Interviewer: The target is UPF0102 protein SAMN06275492_12427, from Synergistota: MKFCDWPEHLKKGVQGEDLACEYISGLRWPILARNVRLKRGELDIIAKDGDELVVVEVRYRSVGLVMPPEESVGPRKLRKLVLAGSAYVDRIGWEGFWRIDLIAITDLNGKLSLEHLRDITGGDVSV

The starting binder is an antibody Fv: VH: QVQLVQSGAEVKKPGASVKVSCKASGYTFTDYNIHWVRQAPGQGLEWMGYINLKKDETKYNEKFRGKATMTSDTSASTAYMELSSLRSDDTAVYYCARRERRGLGFAYWGQGTTVTVSS VL: DIVMTQSPSTLSASVGDRVTITCKASQDIYGLLAWYQQKPGKAPKLLISDASSLQSGVPSRFSGSGSGTEFTLTISSLQPDDFATYFCQQNADFVLTFGQGTKLEIK

The predicted pose of the binder on its target:
């Protein structure tokens, strides 16, 4: 009943990042920060997976739109994420390994699904 | 098992310098930064900076740039901090510290080195 | 620099009391806060990292909570070994800063 009263685009935006946080909490990864604002952009979720710090990028896409969905992280966006993540790691003084994961939320005719892509840089976060 | 052992107390006159040592054991020395923290009498704790032992790089709290110089001898598993042009307000206990493996807290501390600057 | 303000500055309590120490940050530090205990002539001892993660070997009567700008350290039943000074510390910015400390004294 509650979600029937909200505009669809507001439900999708609110649900995307919140769903990602619920998923991460289900992995029992502590969430250290959300929506970290940096000069080079914003980092969506910062979490810990054991000894490793994980920058989690959250992407939402709708399948079946006239426009092609922007569902992949291209080389330029990936480079921006590495630079922003590296700046954050340096800022907080994180001394361990870190990586970037992607959580992709796909909306197929109102049915939401979640895909978790681990380590989207292939281990290369050096700057 | 991890242990940080610092050099003994120092009494200095204004204008002199002092070099404090921090010998690490129980872990691979170059795997962790060594941070320095000071505590003036009756005061709180102030973070001074760190040396990155893998890259041989230092990062300073700007307040202590030019006052403190952080170095290391990796063959001796020892970090150093030199304070120059000492003043009476440099009187403090100086600690070396290392972070926990799984987080950002300082889990390991040296016993502290008291530096007293008096005329 | 991020200013960390603790309250109270001094707290008198008896063995068995429940005590609460608060720490306020001048800006959002998310959950990036540590708590330390320090006894006279000794180095600080890490109690809690990431606002609420209890360190190994620290008694379960210690707990931490909070996020954003307000944080608390709670001792559920004070023991004689707990009379000390307590500091919070933020890790959200390059320049790490500590609270001014809270001295917990026997009543």
């Amino acid at each position: 009943m509650k979600f029937c009263d909200w505009p669809e685009h507001l439900k999708k935006g609110v649900q995307g990042e919140d769903l990602a946080c619920e998923y991460i909490s289900g992995l029992r990864w502590p969430i250290l920060a959300r929506n970290v604002r940096l000069k080079r952009g914003e980092l969506d979720i910062i979490a810990k997976d054991g000894d490793e710090l994980v920058v989690v990028e959250v992407r939402y896409r709708s399948v079946g739109l006239v426009m092609p969905p922007e569902e992949s992280v291209g080389p330029r966006k990936l480079r921006k994420l590495v630079l922003a993540g590296s700046a954050y790691v340096d800022r907080i003084g994180w001394e361990g390994f870190w990586r970037i994961d992607l959580i992709a939320i796909t909306d197929l005719n109102g049915k939401l699904s979640l895909e978790h892509l681990r380590d989207i840089t292939g281990g290369d976060v050096s700057v | 098992q991890v242990q940080l052992v610092q050099s003994g107390a120092e009494v200095k006159k204004p204008g002199a310098s002092v070099k404090v040592s921090c010998k690490a054991s129980g872990y691979t020395f170059t795997d962790y930064n060594i941070h320095w923290v000071r505590q003036a009498p009756g005061q709180g704790l102030e973070w001074m900076g760190y040396i990155n032992l893998k890259k041989d790089e230092t990062k300073y709290n700007e307040k202590f740039r030019g006052k403190a110089t952080m170095t290391s001898d990796t063959s001796a598993s020892t970090a150093y901090m030199e304070l120059s042009s000492l003043r009476s307000d440099d009187t403090a206990v100086y600690y070396c510290a290392r972070r926990e493996r799984r987080g950002l807290g300082f889990a390991y501390w040296g016993q502290g080195t008291t530096v007293t600057v008096s005329s | 620099d991020i200013v960390m303000t603790q309250s109270p500055s001094t707290l008198s309590a008896s063995v068995g009391d429940r005590v609460t120490i608060t720490c306020k940050a001048s800006q959002d530090i998310y959950g990036l806060l540590a708590w330390y205990q320090q006894k006279p002539g000794k180095a600080p001892k890490l109690l809690i990292s990431d606002a609420s993660s209890l360190q190994s070997g620290v008694p379960s009567r210690f707990s931490g909570s909070g996020s954003g700008t307000e944080f608390t350290l709670t001792i559920s039943s004070l023991q004689p070994d707990d009379f000390a000074t307590y500091f919070c510390q933020q890790n959200a910015d390059f320049v790490l800063t500590f609270g001014q400390g809270t001295k917990l004294e026997i009543k």

Where do they meet?

Designer: The site spans target strand residues Leu32, Ala33, Val36 and Lys48, helix residues Arg91 and Ile92, and loop residues including Asp51 and Gly93 to Glu95. HC and LC mark the binder's heavy and light chains, each numbered sequentially rather than by an antibody scheme. All structures and binding changes here are computed, with no measurement to confirm them.

Interviewer: Is the predicted effect of LC D93R on affinity positive, negative or null?

Designer: Strongly negative. LC Asp93 forms a salt bridge with target Arg91. Arginine would put two positive charges together, a plausible cause, though the mutant cannot be placed reliably.

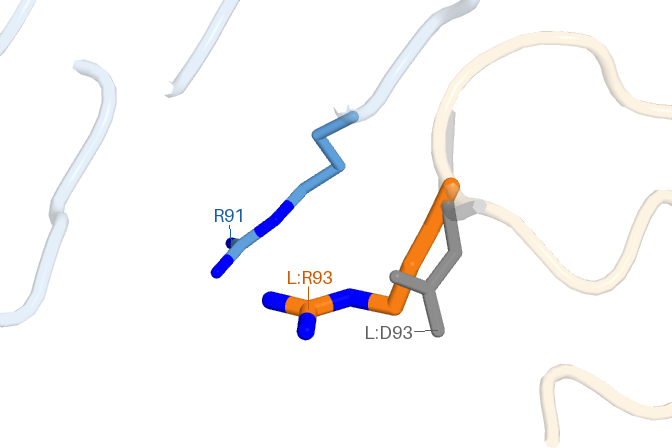
LC D93R is overlaid on the earlier pose near target Arg91, with the old side chain gray, the new one orange and the target blue. The close-ups each come from a single predicted structure, whose polar contacts are dashed; the text follows the consensus of the predictions, so the two can differ.

Interviewer: Could HC R101H give a tighter modelled hold?

Designer: No, a far looser one is predicted. HC Arg101, in CDR-H3, only grazes target Asp51. Histidine is mostly neutral and may forfeit some attraction, but there is no dependable structure to check.

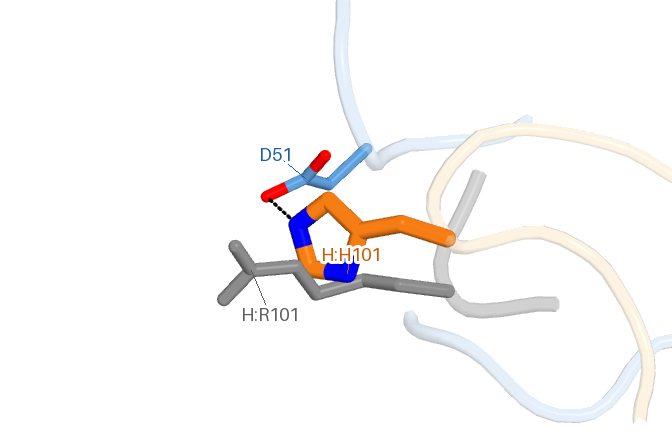
HC R101H is shown beside target Asp51.

Interviewer: Would LC N91T be expected to disrupt binding?

Designer: Yes, severely, in the prediction. LC Asn91 in CDR-L3 just brushes target Ile92, and with the branched threonine the binder's placement becomes uncertain. So faint a contact doesn't explain the loss.

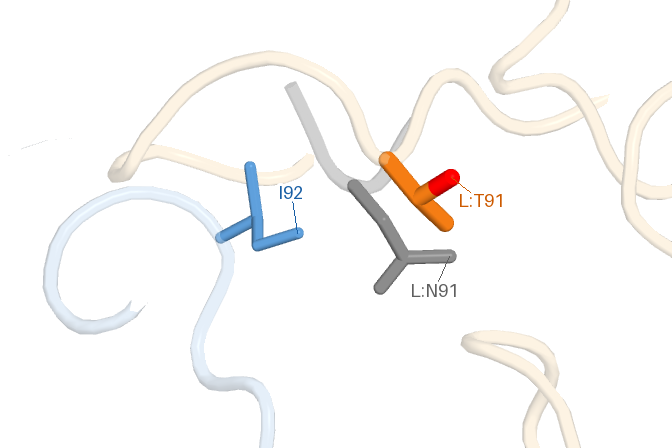
LC N91T is shown beside target Ile92.

Interviewer: Which way does LC Y30S move predicted affinity?

Designer: Up, making this the best design so far. LC Tyr30 in CDR-L1 rests against target Ala33 and Val36. The small serine keeps only Ala33, and the bridge from LC Asp93 to target Arg91 also goes, so the contacts don't account for the gain.

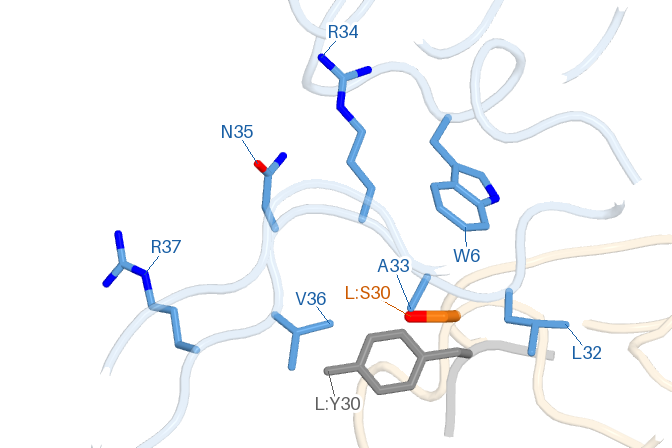
LC Y30S is shown with target Ala33, Val36 and their neighbours.

Interviewer: With that serine carried forward, could LC G31K tighten the computed hold?

Designer: No, it comes out far looser. LC Gly31 makes a backbone-to-backbone hydrogen bond with target Leu32. Lysine might disturb that pairing in this version of the loop, but its geometry is unresolved.

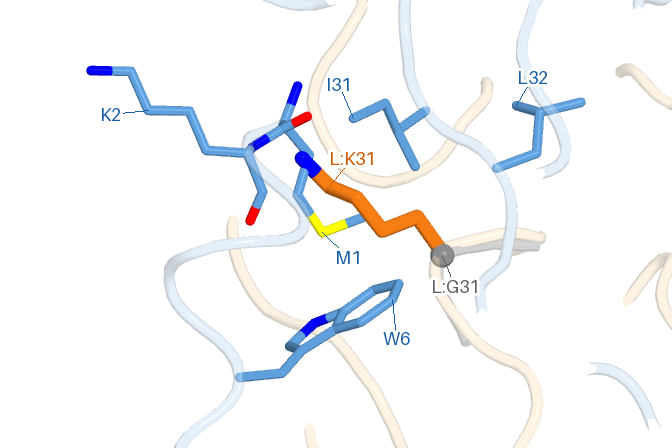
LC G31K is overlaid on the earlier pose near target Ile31 and Leu32.

Interviewer: Would LC S30F disrupt modelled binding?

Designer: Yes, predicted binding falls sharply. LC Ser30 lies against target Ala33, and phenylalanine yields no trustworthy arrangement. Bulk alone seems an incomplete explanation, since the similarly sized tyrosine fits in the starting complex.

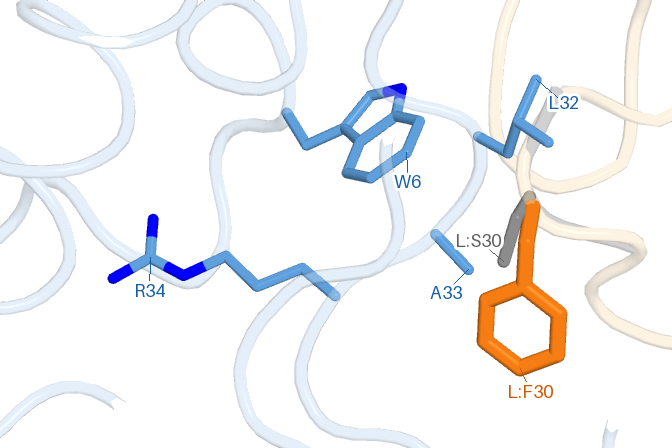
LC S30F is overlaid on the earlier pose near target Leu32, Ala33 and Arg34.

Interviewer: What is the expected effect of LC S30L+F94D?

Designer: Strongly negative. LC Ser30 meets target Ala33, while LC Phe94 in CDR-L3 bonds backbone to backbone with target Arg91. The mutant has no reliable placement, and neither the leucine nor the new negative charge can be blamed alone.

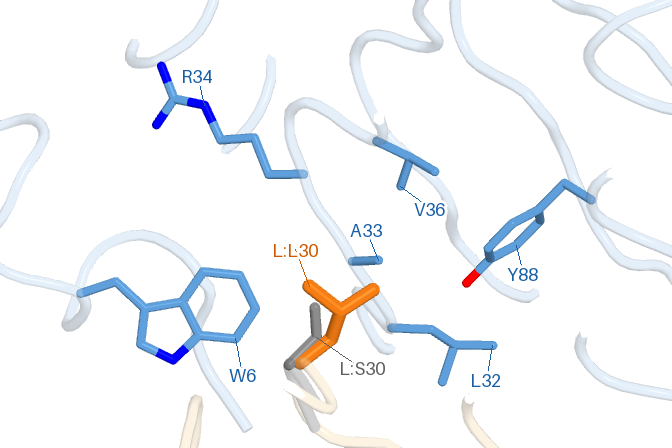
LC S30L is overlaid on the earlier pose near target Ala33, Val36 and Tyr88.

Interviewer: Could HC R102K strengthen the predicted grip?

Designer: No, it stays similar, so the mutation is not kept. Lysine preserves the backbone hydrogen bond to target Lys48 and the contact with target Gly50 and Asp51. The salt bridge to Asp51 goes, while LC Leu32 gains contact with target Ile92. That bridge may be dispensable.

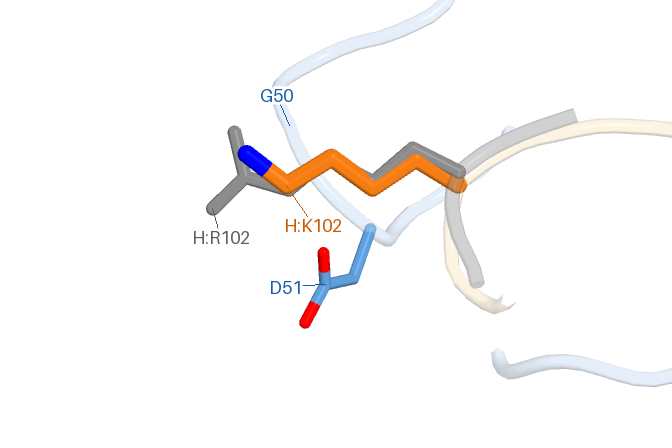
HC R102K is shown with target Gly50 and Asp51.

Interviewer: Would HC R99K upset computed binding?

Designer: No, it enhances predicted binding and becomes the best design so far. This CDR-H3 lysine still hydrogen-bonds to the backbone of target Gly93 and leans on target Glu95, without arginine's salt bridge. LC Leu32 gains contact with target Ile92, but that also happens in the previous mutant without benefit, so the cause is unclear.

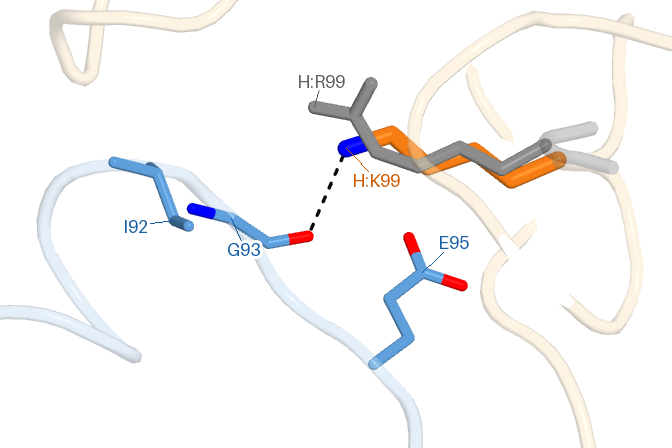
HC R99K is shown with target Ile92, Gly93 and Glu95.

Interviewer: Keeping that lysine, is HC N33R + LC D50Y positive, negative or null for predicted affinity?

Designer: Negative, by a wide margin. HC Asn33 in CDR-H1 hydrogen-bonds to target Glu95 through both backbone and side chain. LC Asp50 in CDR-L2 touches target Leu32 and pairs with the charge of target Lys48. Larger residues could spoil either polar arrangement, but the complex is too uncertain to say which.

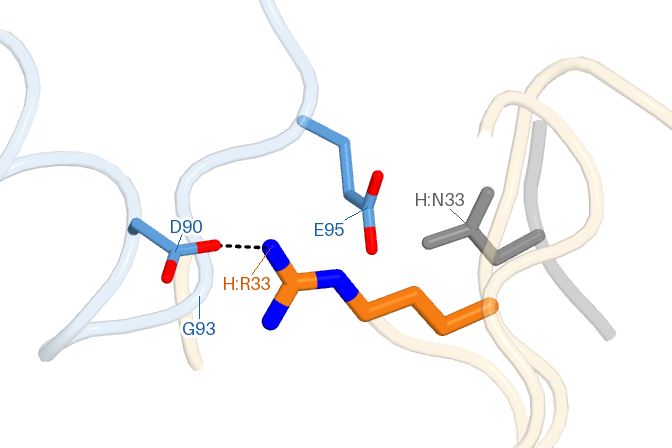
HC N33R is shown with target Asp90, Gly93 and Glu95.

Interviewer: Could LC N91Y give a firmer modelled hold?

Designer: No, a weaker one is predicted. Like asparagine, tyrosine hardly reaches target Ile92, and LC Leu32 loses its own contact there. The ring may unsettle nearby packing while adding little.

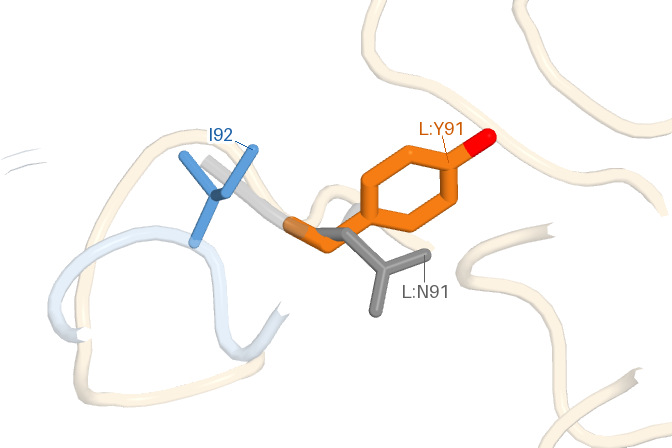
LC N91Y is shown beside target Ile92.

Interviewer: Would HC R101H disrupt predicted binding in the best design so far?

Designer: Yes, it is expected to weaken it. Here HC Arg101 sits against target Asp51 and forms a salt bridge. Histidine offers only a hydrogen bond, and HC Arg102 loses contact with target Gly50. Both histidine mutants suggest that a long, positive side chain suits this spot.

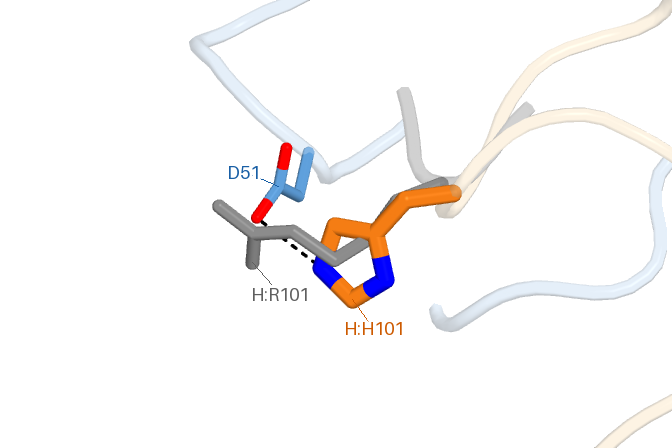
HC R101H is shown with target Asp51.

Interviewer: How does HC G103R affect computed affinity?

Designer: Negatively. HC Gly103 in CDR-H3 skims target Lys48 and Trp94. Arginine brings a positive charge close to that lysine, so repulsion is a likely cause. HC Arg101 also loses its bridge to target Asp51, and HC Arg102 its contact with target Gly50.

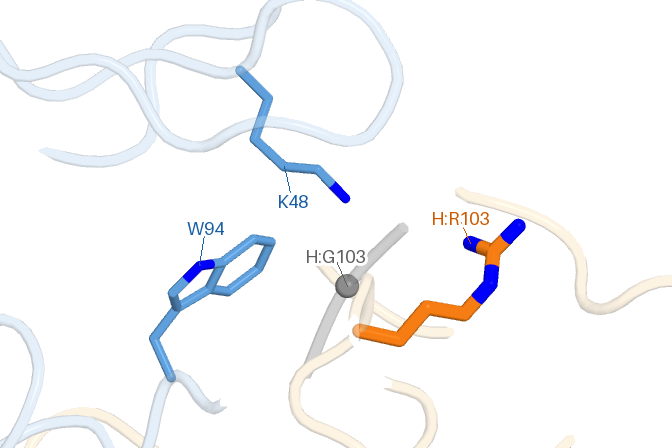
HC G103R is shown with target Lys48 and Trp94.

Interviewer: Could HC R102G tighten the modelled hold?

Designer: Yes, a tighter hold is predicted, and this is now the best design so far. Glycine gives up the contacts with target Gly50 and Asp51, salt bridge included, but keeps the backbone hydrogen bond to target Lys48. Lost contacts don't explain a gain; perhaps the loop benefits from more flexibility or less crowded positive charge.

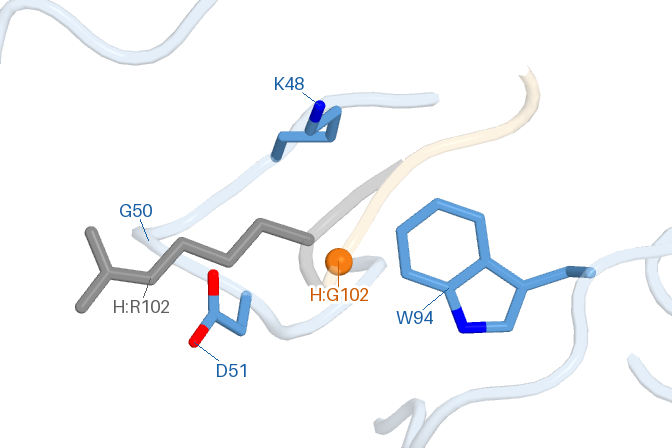
HC R102G is shown with target Lys48, Gly50, Asp51 and Trp94.

Interviewer: On top of that, would LC S30M+G31R disrupt expected binding?

Designer: No, predicted binding improves, and both mutations stay. The flexible, nonpolar LC Met30 reaches target Val36 as well as Ala33. LC Arg31 retains the backbone pairing with target Leu32, lies against that residue and adds a hydrogen bond to the backbone of target Ile31. LC Leu32 loses contact with target Ile92. The mutations arrive together, so neither earns separate credit.

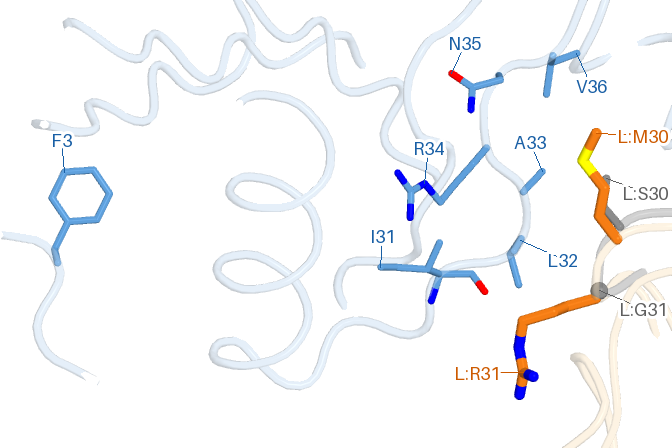
LC S30M+G31R is shown with target Ile31, Leu32, Ala33 and Val36.

Interviewer: Which design ranks highest overall?

Designer: The one carrying HC R99K+R102G and LC Y30M+G31R relative to the start. Its predicted binding is far better, and its interface is modelled with confidence: VH: QVQLVQSGAEVKKPGASVKVSCKASGYTFTDYNIHWVRQAPGQGLEWMGYINLKKDETKYNEKFRGKATMTSDTSASTAYMELSSLRSDDTAVYYCARKERGGLGFAYWGQGTTVTVSS VL: DIVMTQSPSTLSASVGDRVTITCKASQDIMRLLAWYQQKPGKAPKLLISDASSLQSGVPSRFSGSGSGTEFTLTISSLQPDDFATYFCQQNADFVLTFGQGTKLEIK

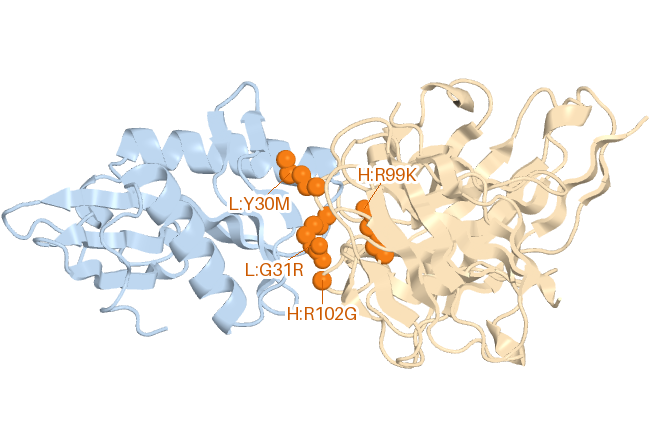
The whole final complex shows the target in pale blue and the binder in pale orange, with side chains that differ from the start as orange spheres.

Interviewer: What does this target want from a binder?

Designer: The predictions favor polar partners for target Glu95 at HC Asn33 and His35, with lysine over arginine at HC position 99, beside target Gly93. They favor opposite charges where HC Arg101 meets target Asp51, and they retain LC Asp50 against target Lys48. Nonpolar contact comes from HC Leu104 on target Ile92 and Trp94, and LC Leu32 on target Leu32, though neither leucine is varied.

Backbone bonds also carry the modelled interface: HC position 102 to target Lys48, where glycine suffices, LC Phe94 to target Arg91, and LC position 31 to target Leu32. Along that strand, LC Met30 and Arg31 are favored as a pair.

The predictions disfavor positive charge facing target Arg91 or Lys48, histidine at HC position 101, and threonine or tyrosine replacing LC Asn91. They also disfavor LC Phe30, and LC Lys31 next to Ser30, so similar side chains should not be assumed interchangeable in that loop.